Interviewer: The target is a putative cupin domain protein from Paenarthrobacter aurescens: MCARHSPRDPTRSHDGSHDQKSLATCSPRCVAGCSPYDQERCHLVSRSPVVLNNLPGAPTLPPDEWKHERSVVDPKVLGIKIDSEDHPWMPSGYFDQKYLRLNMETGEWIIIVKIPPGKPVPYHKHHAPLFLWVFEGTLNYIEEQWSAGPGTLVYEPPGNTHTEVSDDGCTVLIWSSGPLEFLNEDLTPAVVRDPVMWKQEIEQFHAVNDLPMPTSPGYFW

The starting nanobody, numbered sequentially along its chain, is: QVQLVESGGGSVQAGGSLRLSCAASGTTDSIYQMGWFRQAPGKEREGVAALSITFLIKYYADSVKGRFTVSLDNAKNTVYLQMNSLKPEDTALYYCAAADDFDYEVLQPEAYDYWGQGTQVTVSA

A model of the two together, with the target as the first chain:
């Protein structure tokens, strides 16, 4: 069924956990910091948050005040998938973007961006954490000393302000939960972009180009 | 086919103000960049101010920073140039320009595809 290939160095005995490879036989997932069977150092419950009640000076939590007796399960709350081929590329003059998901209630958004060679993304600030995954090509930030190739996750913390560029062009997936603030040369705000503004642009783009809106499930929650 | 029509030119004394308008019509949905240029007699056309339509980022020549402001009224497809504290050296024919692609040399005439016919600004000492 699955083709496997692993020319890994056999002298390296573990796979990704620096804390417990030889310890992996001892118990699932607990020996780097604690064991599920060692309640004096770490109190892990498989259904409950880790609480370090036994540390000196730590506050004592009431036994049941912050947990449910059982989880509420609603079988009508389903996952969704979005086929990116159902969503068009939209030009901006700087790069192309493909909007996948916009949550008008939470401000969360997910897009794919294709940055053409040698065209910087204008200077902008993120007001929430942003996660970026490089699918293709190499992403650089004028402000940073490193580059990101395919398979790299980039984290942009709140307040991160930068200019992306790619010498050869790149394609990236971006997820964030806050607005983008584009800046003038004197650092005054030029525009703030968020799901509300993008909804208007998406609707206008589809109307001008006579393109049906995607409906399974489409852009908006 | 984008058409650009400037208005608002005129004569004013030094220290005065004028507001230029540039109304765009035609297939304007693909315009990503607009700019203001000026040409004094015997001089090359020079960039004054520019605006990214997508991100509303404003650019200014050093000679006008702090005195001139570019802005967009998207509902009317109109770009404005507010010119304050005018000087005699601001005397020129002022042109509006537009491009259907963004070029980072925003104050260079070569970055623009469409041009208006110009409006005269005269600043007397």
């Amino acid at each position: 069924m699955c083709a496997r290939h692993s020319p890994r160095d056999p002298t390296r005995s573990h796979d990704g956990s620096h804390d417990q490879k030889s310890l992996a036989t001892c118990s699932p997932r607990c020996v780097a910091g604690c064991s599920p069977y060692d309640q004096e150092r770490c109190h892990l419950v498989s259904r409950s948050p880790v609480v370090l009640n036994n540390l000196p000076g730590a506050p004592t939590l009431p036994p049941d005040e912050w947990k449910h007796e059982r989880s509420v399960v609603d079988p009508k709350v389903l996952g969704i998938k979005i086929d990116s081929e159902d969503h068009p590329w939209m030009p901006s003059g700087y790069f192309d973007q493909k909007y996948l998901r916009l949550n008008m209630e939470t401000g969360e958004w997910i897009i794919i961006v294709k940055i053409p060679p040698g065209k910087p993304v204008p200077y902008h600030k993120h007001h929430a954490p942003l996660f970026l995954w490089v699918f293709e090509g190499t992403l650089n930030y004028i402000e940073e000393q490193w580059s990101a190739g395919p398979g790299t996750l980039v984290y942009e913390p709140p307040g991160n302000t930068h200019t992306e560029v790619s010498d050869d062009g790149c394609t990236v997936l971006i997820w964030s939960s806050g607005p983008l603030e584009f800046l003038n040369e004197d650092l005054t705000p030029a525009v703030v972009r968020d799901p509300v503004m993008w909804k208007q642009e998406i609707e206008q783009f589809h109307a001008v180009n006579d393109l049906p809106m995607p409906t399974s499930p489409g852009y908006f929650w | 086919q984008v058409q650009l029509v400037e208005s608002g030119g005129g004569s004013v004394q030094a220290g005065g103000s004028l507001r230029l308008s540039c109304a765009a019509s035609g297939t304007t949905d693909s315009i990503y960049q607009m700019g203001w240029f000026r040409q004094a007699p015997g001089k090359e056309r020079e960039g004054v101010a520019a605006l990214s339509i997508t991100f509303l980022i404003k650019y200014y020549a050093d000679s006008v920073k702090g005195r001139f402001t570019v802005s967009l009224d998207n509902a009317k497809n109109t770009v404005y140039l507010q010119m304050n504290s005018l000087k005699p050296e601001d005397t020129a024919l002022y042109y509006c320009a537009a491009a259907d692609d963004f070029d980072y040399e925003v104050l260079q005439p070569e970055a623009y595809d469409y041009w208006g016919q110009g409006t005269q600004v005269t600043v007397s000492a």

Designer: All the structures and outcomes here are computed predictions, not measurements.

Interviewer: What does the first trial, D29Y in the binder's CDR1, do?

Designer: It comes out ahead in the prediction and becomes the reference, the design that new swaps build on. Aspartate and tyrosine both lie against Val208 in a target helix, but a ring probably suits that nonpolar side chain better than a charge does.

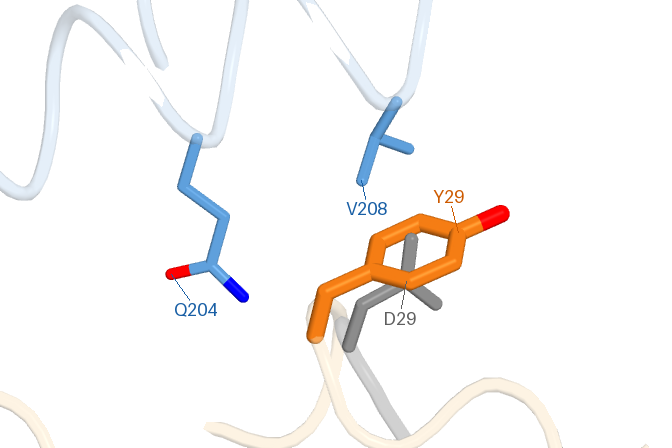
D29Y beside target Gln204 and Val208, with the old side chain gray, the new one orange and target residues blue. These views use one predicted model apiece and draw its polar contacts as dashes; the text follows the consensus of the predictions, so the two can differ.

Interviewer: With Tyr29 in place, what about Y104V in CDR3?

Designer: It ranks lower. The binder's tyrosine rests against target Tyr94 and Pro120 and hydrogen-bonds to the Pro120 backbone. Valine still touches Pro120, but it is too short to reach Tyr94 and has no hydroxyl for the bond.

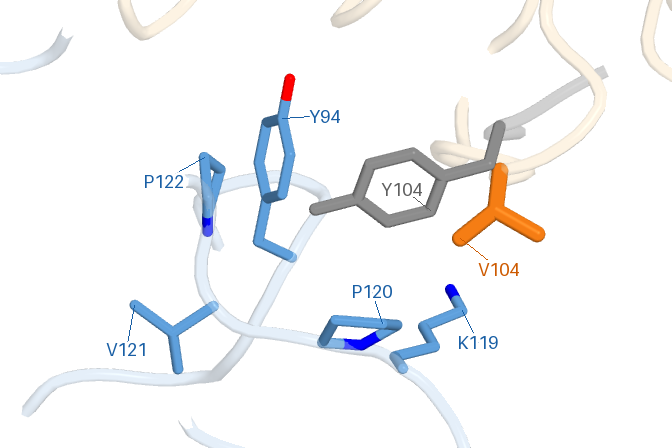
Y104V near target Tyr94, Lys119 and Pro120.

Interviewer: And a polar residue there, Y104N?

Designer: The modelled interaction gets weaker. Asparagine only grazes target Gly118, Lys119 and Pro120, giving up the hydrogen bond and the Tyr94 contact. A salt bridge appears between binder framework Lys65 and target Glu185, but evidently doesn't compensate.

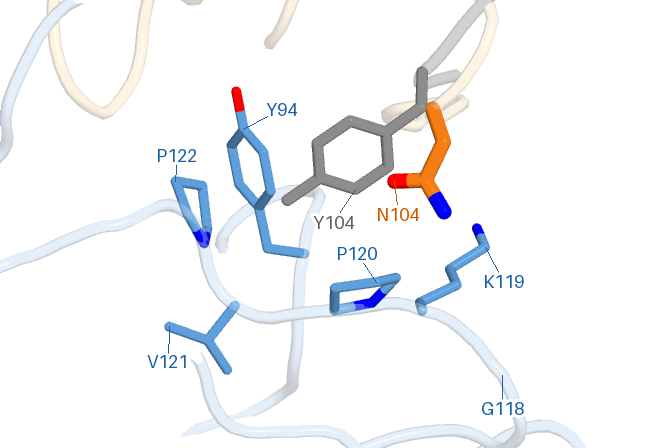
Y104N with target Tyr94 and the loop from Gly118 to Pro122.

Interviewer: How does D101E, also in CDR3, fare?

Designer: About level with the reference, so Asp101 stays. Either acid forms a salt bridge with target Lys119, whose flexible side chain may accommodate the extra length.

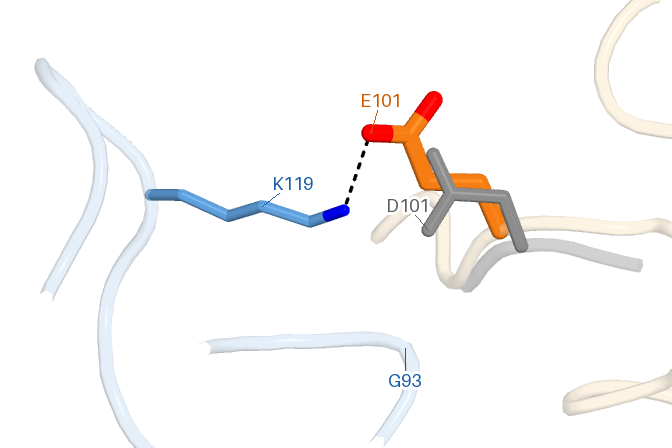
D101E beside target Gly93 and Lys119.

Interviewer: What if Y32N in CDR1 is paired with S52G in CDR2?

Designer: The pair comes out behind in the prediction. Binder Tyr32 lies along target Pro91, Ser92 and Gly93, whereas asparagine reaches only Gly93. Glycine removes the hydrogen bond from binder Ser52 to target Tyr94. Either loss could be responsible.

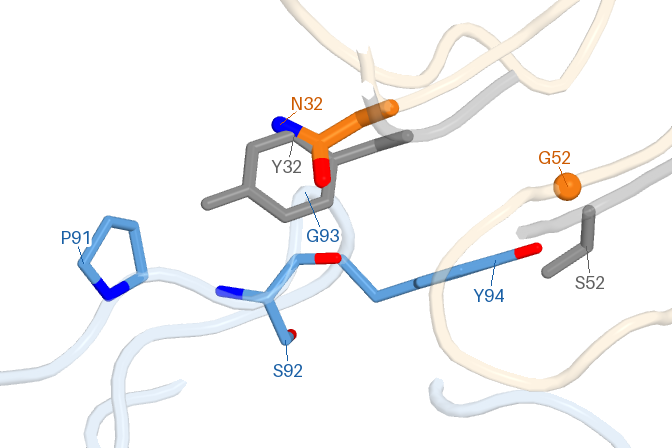
Y32N and S52G by the target loop from Pro91 to Tyr94.

Interviewer: What happens with I57D in CDR2?

Designer: It ranks far lower. Isoleucine sits against target Pro122 and Ala190, and with aspartate the binder can't be placed reliably, so its contacts are unknown. Burying a charge in that nonpolar patch is plausibly too costly.

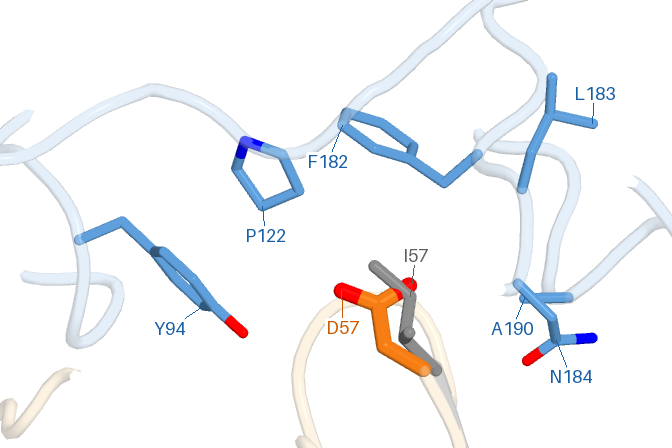
I57D laid onto the earlier design's pose, near target Pro122, Phe182 and Ala190.

Interviewer: And F55H, in the same loop?

Designer: The modelled interaction gets much weaker. Phenylalanine nestles among target Tyr94, Phe95, Pro122, Phe182 and Arg193, while histidine keeps only Tyr94 and Phe182. The binder shifts, and its Phe102 loses a backbone hydrogen bond with target Gly93. A smaller, more polar ring seems a poor match for this largely hydrophobic pocket.

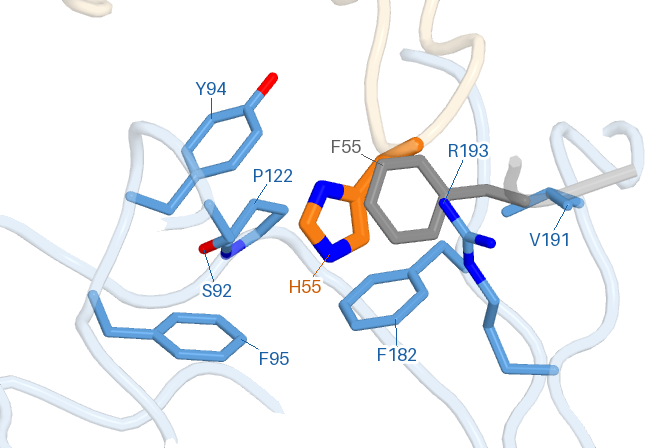
F55H among target Tyr94, Phe95, Pro122, Phe182 and Arg193.

Interviewer: What does F102Q do in CDR3?

Designer: It falls far behind in the prediction. Glutamine still meets target Gly93 and Tyr94, and its backbone still bonds to Lys119, but the backbone bond with Gly93 goes. Binder Ser52 also loses its bond to target Tyr94, and binder Tyr104 loses its Tyr94 contact and Pro120 bond. The phenyl ring may help hold these neighbors in position.

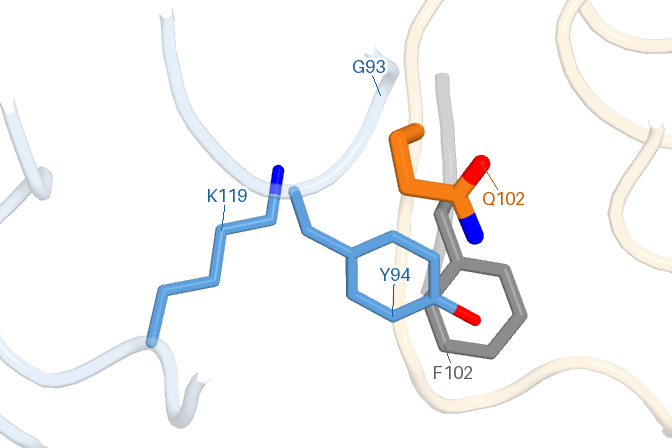
F102Q beside target Gly93, Tyr94 and Lys119.

Interviewer: What about Y32A alone?

Designer: That ranks lower. Alanine leaves target Pro91 and only brushes Ser92 and Gly93, while binder Tyr104 slips off target Tyr94. This isolated swap suggests that the broad ring matters for covering the target loop.

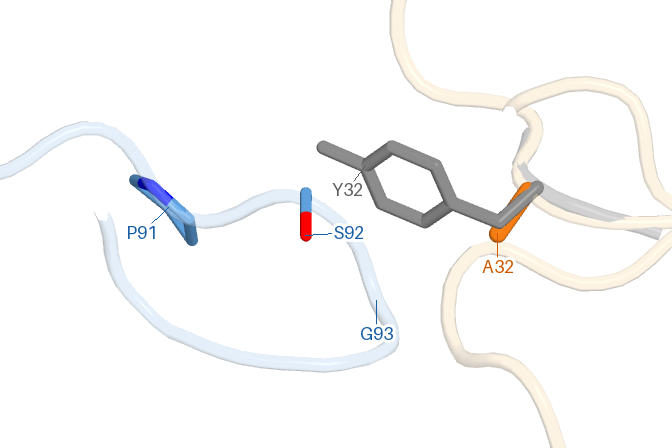
Y32A next to target Pro91, Ser92 and Gly93.

Interviewer: How do Y59L in CDR2 and F102M fare together?

Designer: They weaken the modelled interaction greatly. Leucine touches target Glu185, as tyrosine does. Methionine resembles glutamine at 102, staying against target Gly93 and Tyr94 but losing the Gly93 backbone bond. Binder Ser52 again loses its hydrogen bond, and binder Phe55 leaves target Pro122. Hydrophobicity alone may not replace the ring, though Y59L could share the blame.

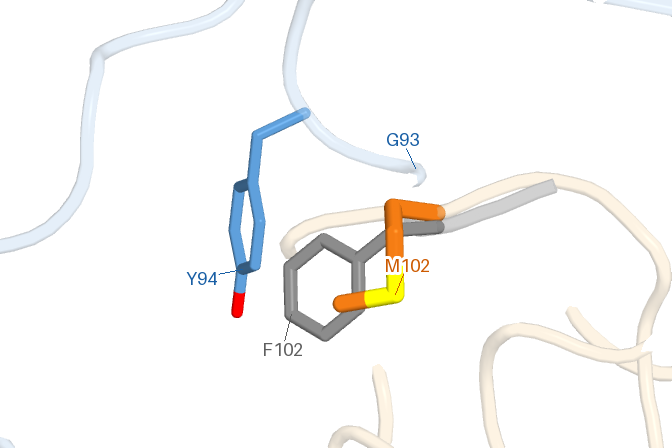
F102M near target Gly93 and Tyr94, with the old binder laid onto the new pose.

Interviewer: And Y32Q with Y104G?

Designer: That design ranks far lower. Glutamine keeps target Ser92 and Gly93 but misses Pro91, and glycine has no lasting contact where tyrosine meets target Tyr94 and Pro120. Binder Tyr59 replaces Ser52 in hydrogen-bonding to target Tyr94, and binder Asp101 loses its salt bridge. Both swaps probably contribute.

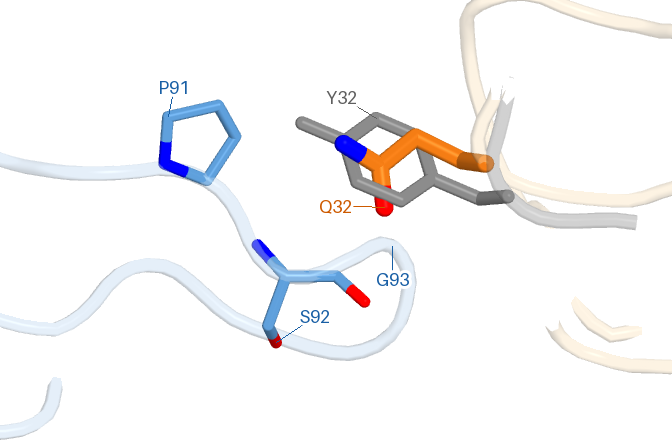
Y32Q alongside target Pro91, Ser92 and Gly93.

Interviewer: What comes of T54R and K58R in CDR2?

Designer: The ranking is essentially unchanged, and the reference stays. Position 54 bonds to target Arg193 and position 58 to target Asn184 through the binder's backbone, which may explain the tolerance. Threonine's contacts with target Ser92 and Tyr94 disappear, as does binder Asp101's salt bridge. Binder Phe55 trades target Pro122 for Ser92 and Val191, perhaps offsetting the losses.

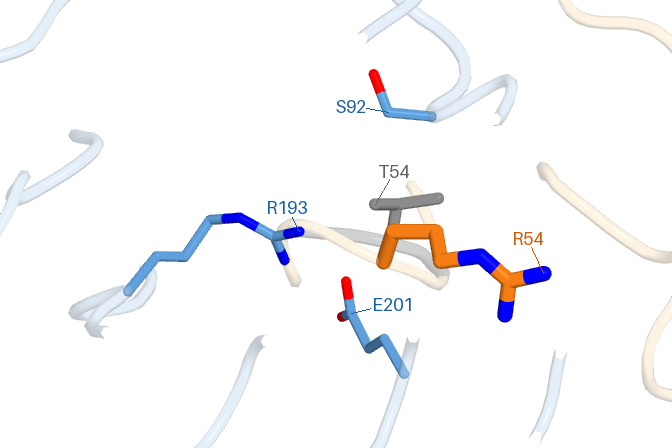
T54R near target Ser92, Arg193 and Glu201, with the old binder laid onto the new pose.

Interviewer: What about I57L in CDR2 with L107F in CDR3?

Designer: The modelled interaction gets stronger, and both swaps enter the reference. Leu57 keeps isoleucine's contacts with target Pro122 and Ala190 and adds Leu183. Position 107 makes no consistent target contact before or after. A better nonpolar fit at 57 is a plausible reason, but neither swap is tested alone.

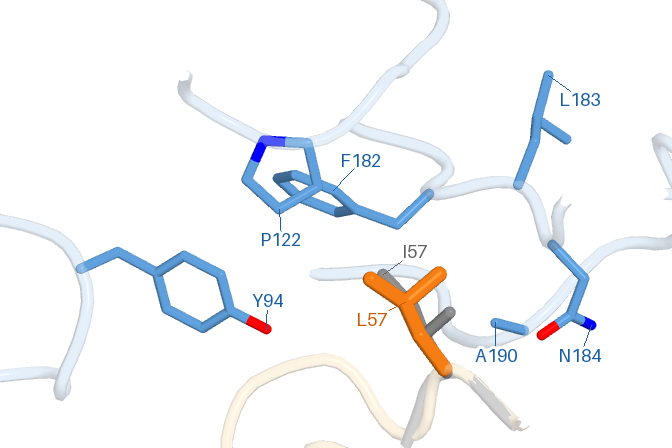
I57L near target Pro122, Leu183 and Ala190, with the old binder laid onto the new pose.

Interviewer: From that reference, what does E105G in CDR3 do?

Designer: It comes out about even, so Glu105 remains. Neither residue steadily engages the target, which fits the lack of effect.

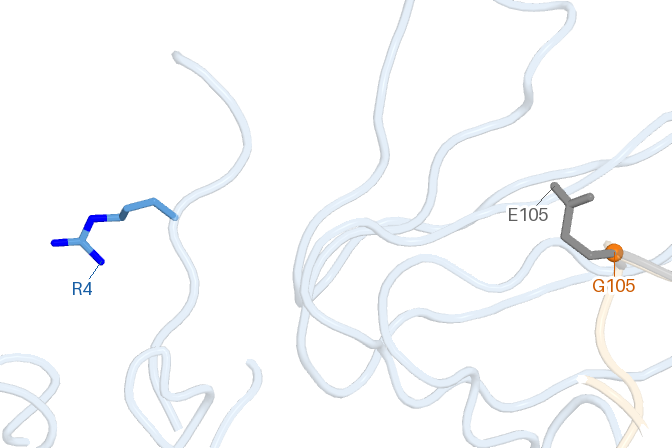
E105G shown with target Arg4.

Interviewer: How about Y104D?

Designer: It lands far behind in the prediction. Aspartate touches target Pro120 but loses the hydrogen bond to its backbone and the Tyr94 contact. Valine loses those too, so the contacts don't explain the size of this drop. Stripping water from a charge may add a penalty.

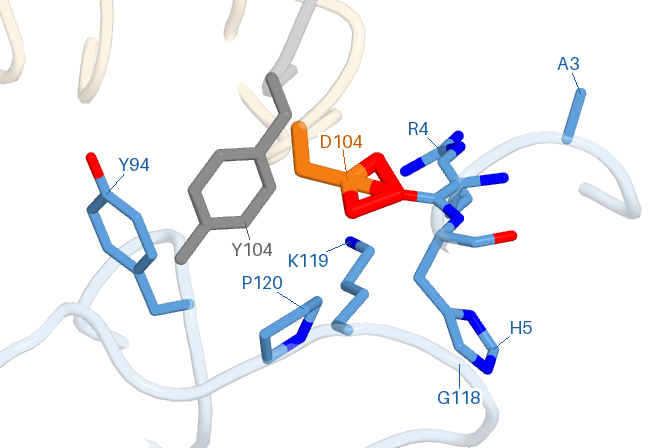
Y104D with target Tyr94, Lys119 and Pro120.

Interviewer: And aspartate in CDR1, Y32D?

Designer: The modelled interaction becomes far weaker. In this reference, Tyr32 covers target Pro91 through Gly93 and also hydrogen-bonds to the Pro91 backbone. Aspartate meets only Gly93, bonding to its backbone. The binder shifts, breaking its Thr54 bond to target Ser92 and its Asp101 salt bridge. The new bond apparently can't replace the ring.

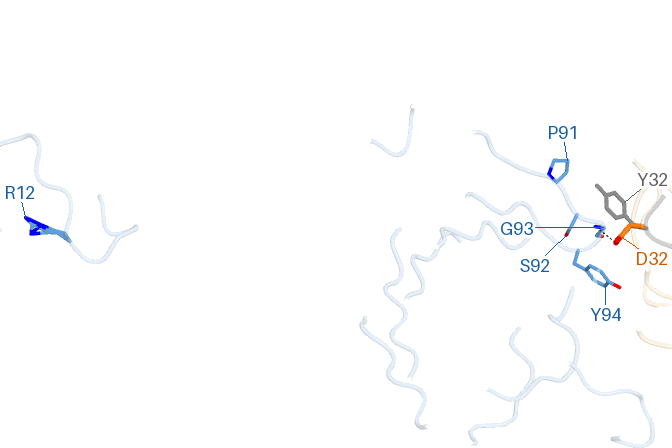
Y32D with target Arg12 and the loop from Pro91 to Tyr94.

Interviewer: What do L56S in CDR2 and A111L in CDR3 do?

Designer: Together they rank lower. Binder Leu56 leans on Val191 in a target strand, which serine only skims, and position 111 has no stable target contact either way. The pose moves, separating binder Thr54 from target Tyr94 and binder Leu57 from target Leu183. Lost nonpolar contact at 56 is the likelier cause, though it isn't isolated.

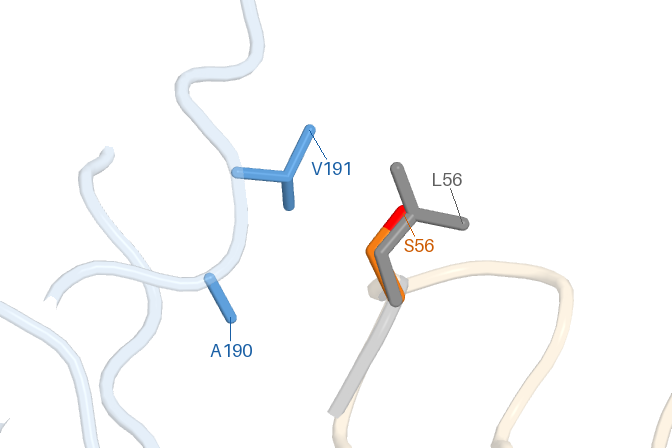
L56S beside target Ala190 and Val191.

Interviewer: Which design is best overall?

Designer: The one carrying D29Y, I57L and L107F, which ranks far above the start and has a confidently predicted interface: QVQLVESGGGSVQAGGSLRLSCAASGTTYSIYQMGWFRQAPGKEREGVAALSITFLLKYYADSVKGRFTVSLDNAKNTVYLQMNSLKPEDTALYYCAAADDFDYEVFQPEAYDYWGQGTQVTVSA

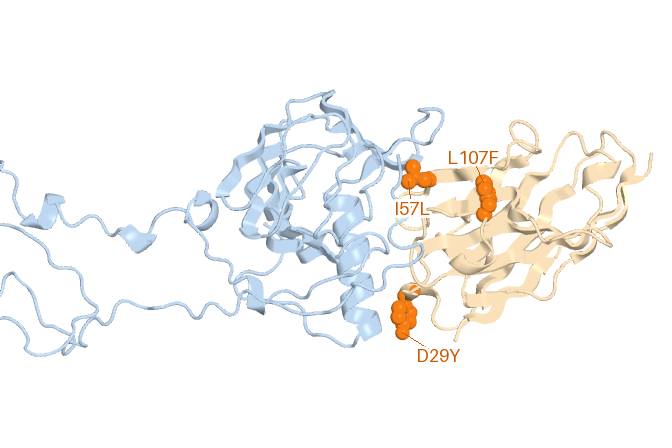
The final complex, with the target pale blue, the binder pale orange and the D29Y, I57L and L107F side chains as orange spheres.

Interviewer: So what does this target want from a binder?

Designer: The predictions favor aromatic rings around the target loop from Pro91 to Phe95: tyrosines at binder positions 32 and 104, which also hydrogen-bond to the target backbone, and phenylalanines at 55 and 102. They favor tyrosine over aspartate at 29, against target Val208. Nonpolar residues appear to suit 56 and 57, facing target Val191, Pro122 and Ala190, although the case for leucine at each rests on paired swaps.

Either acid serves at binder 101, opposite target Lys119, and binder positions 54, 58 and 105 tolerate the swaps tried. The predictions argue against trading the central rings for smaller or more flexible side chains, and especially against aspartate at 32, 57 or 104.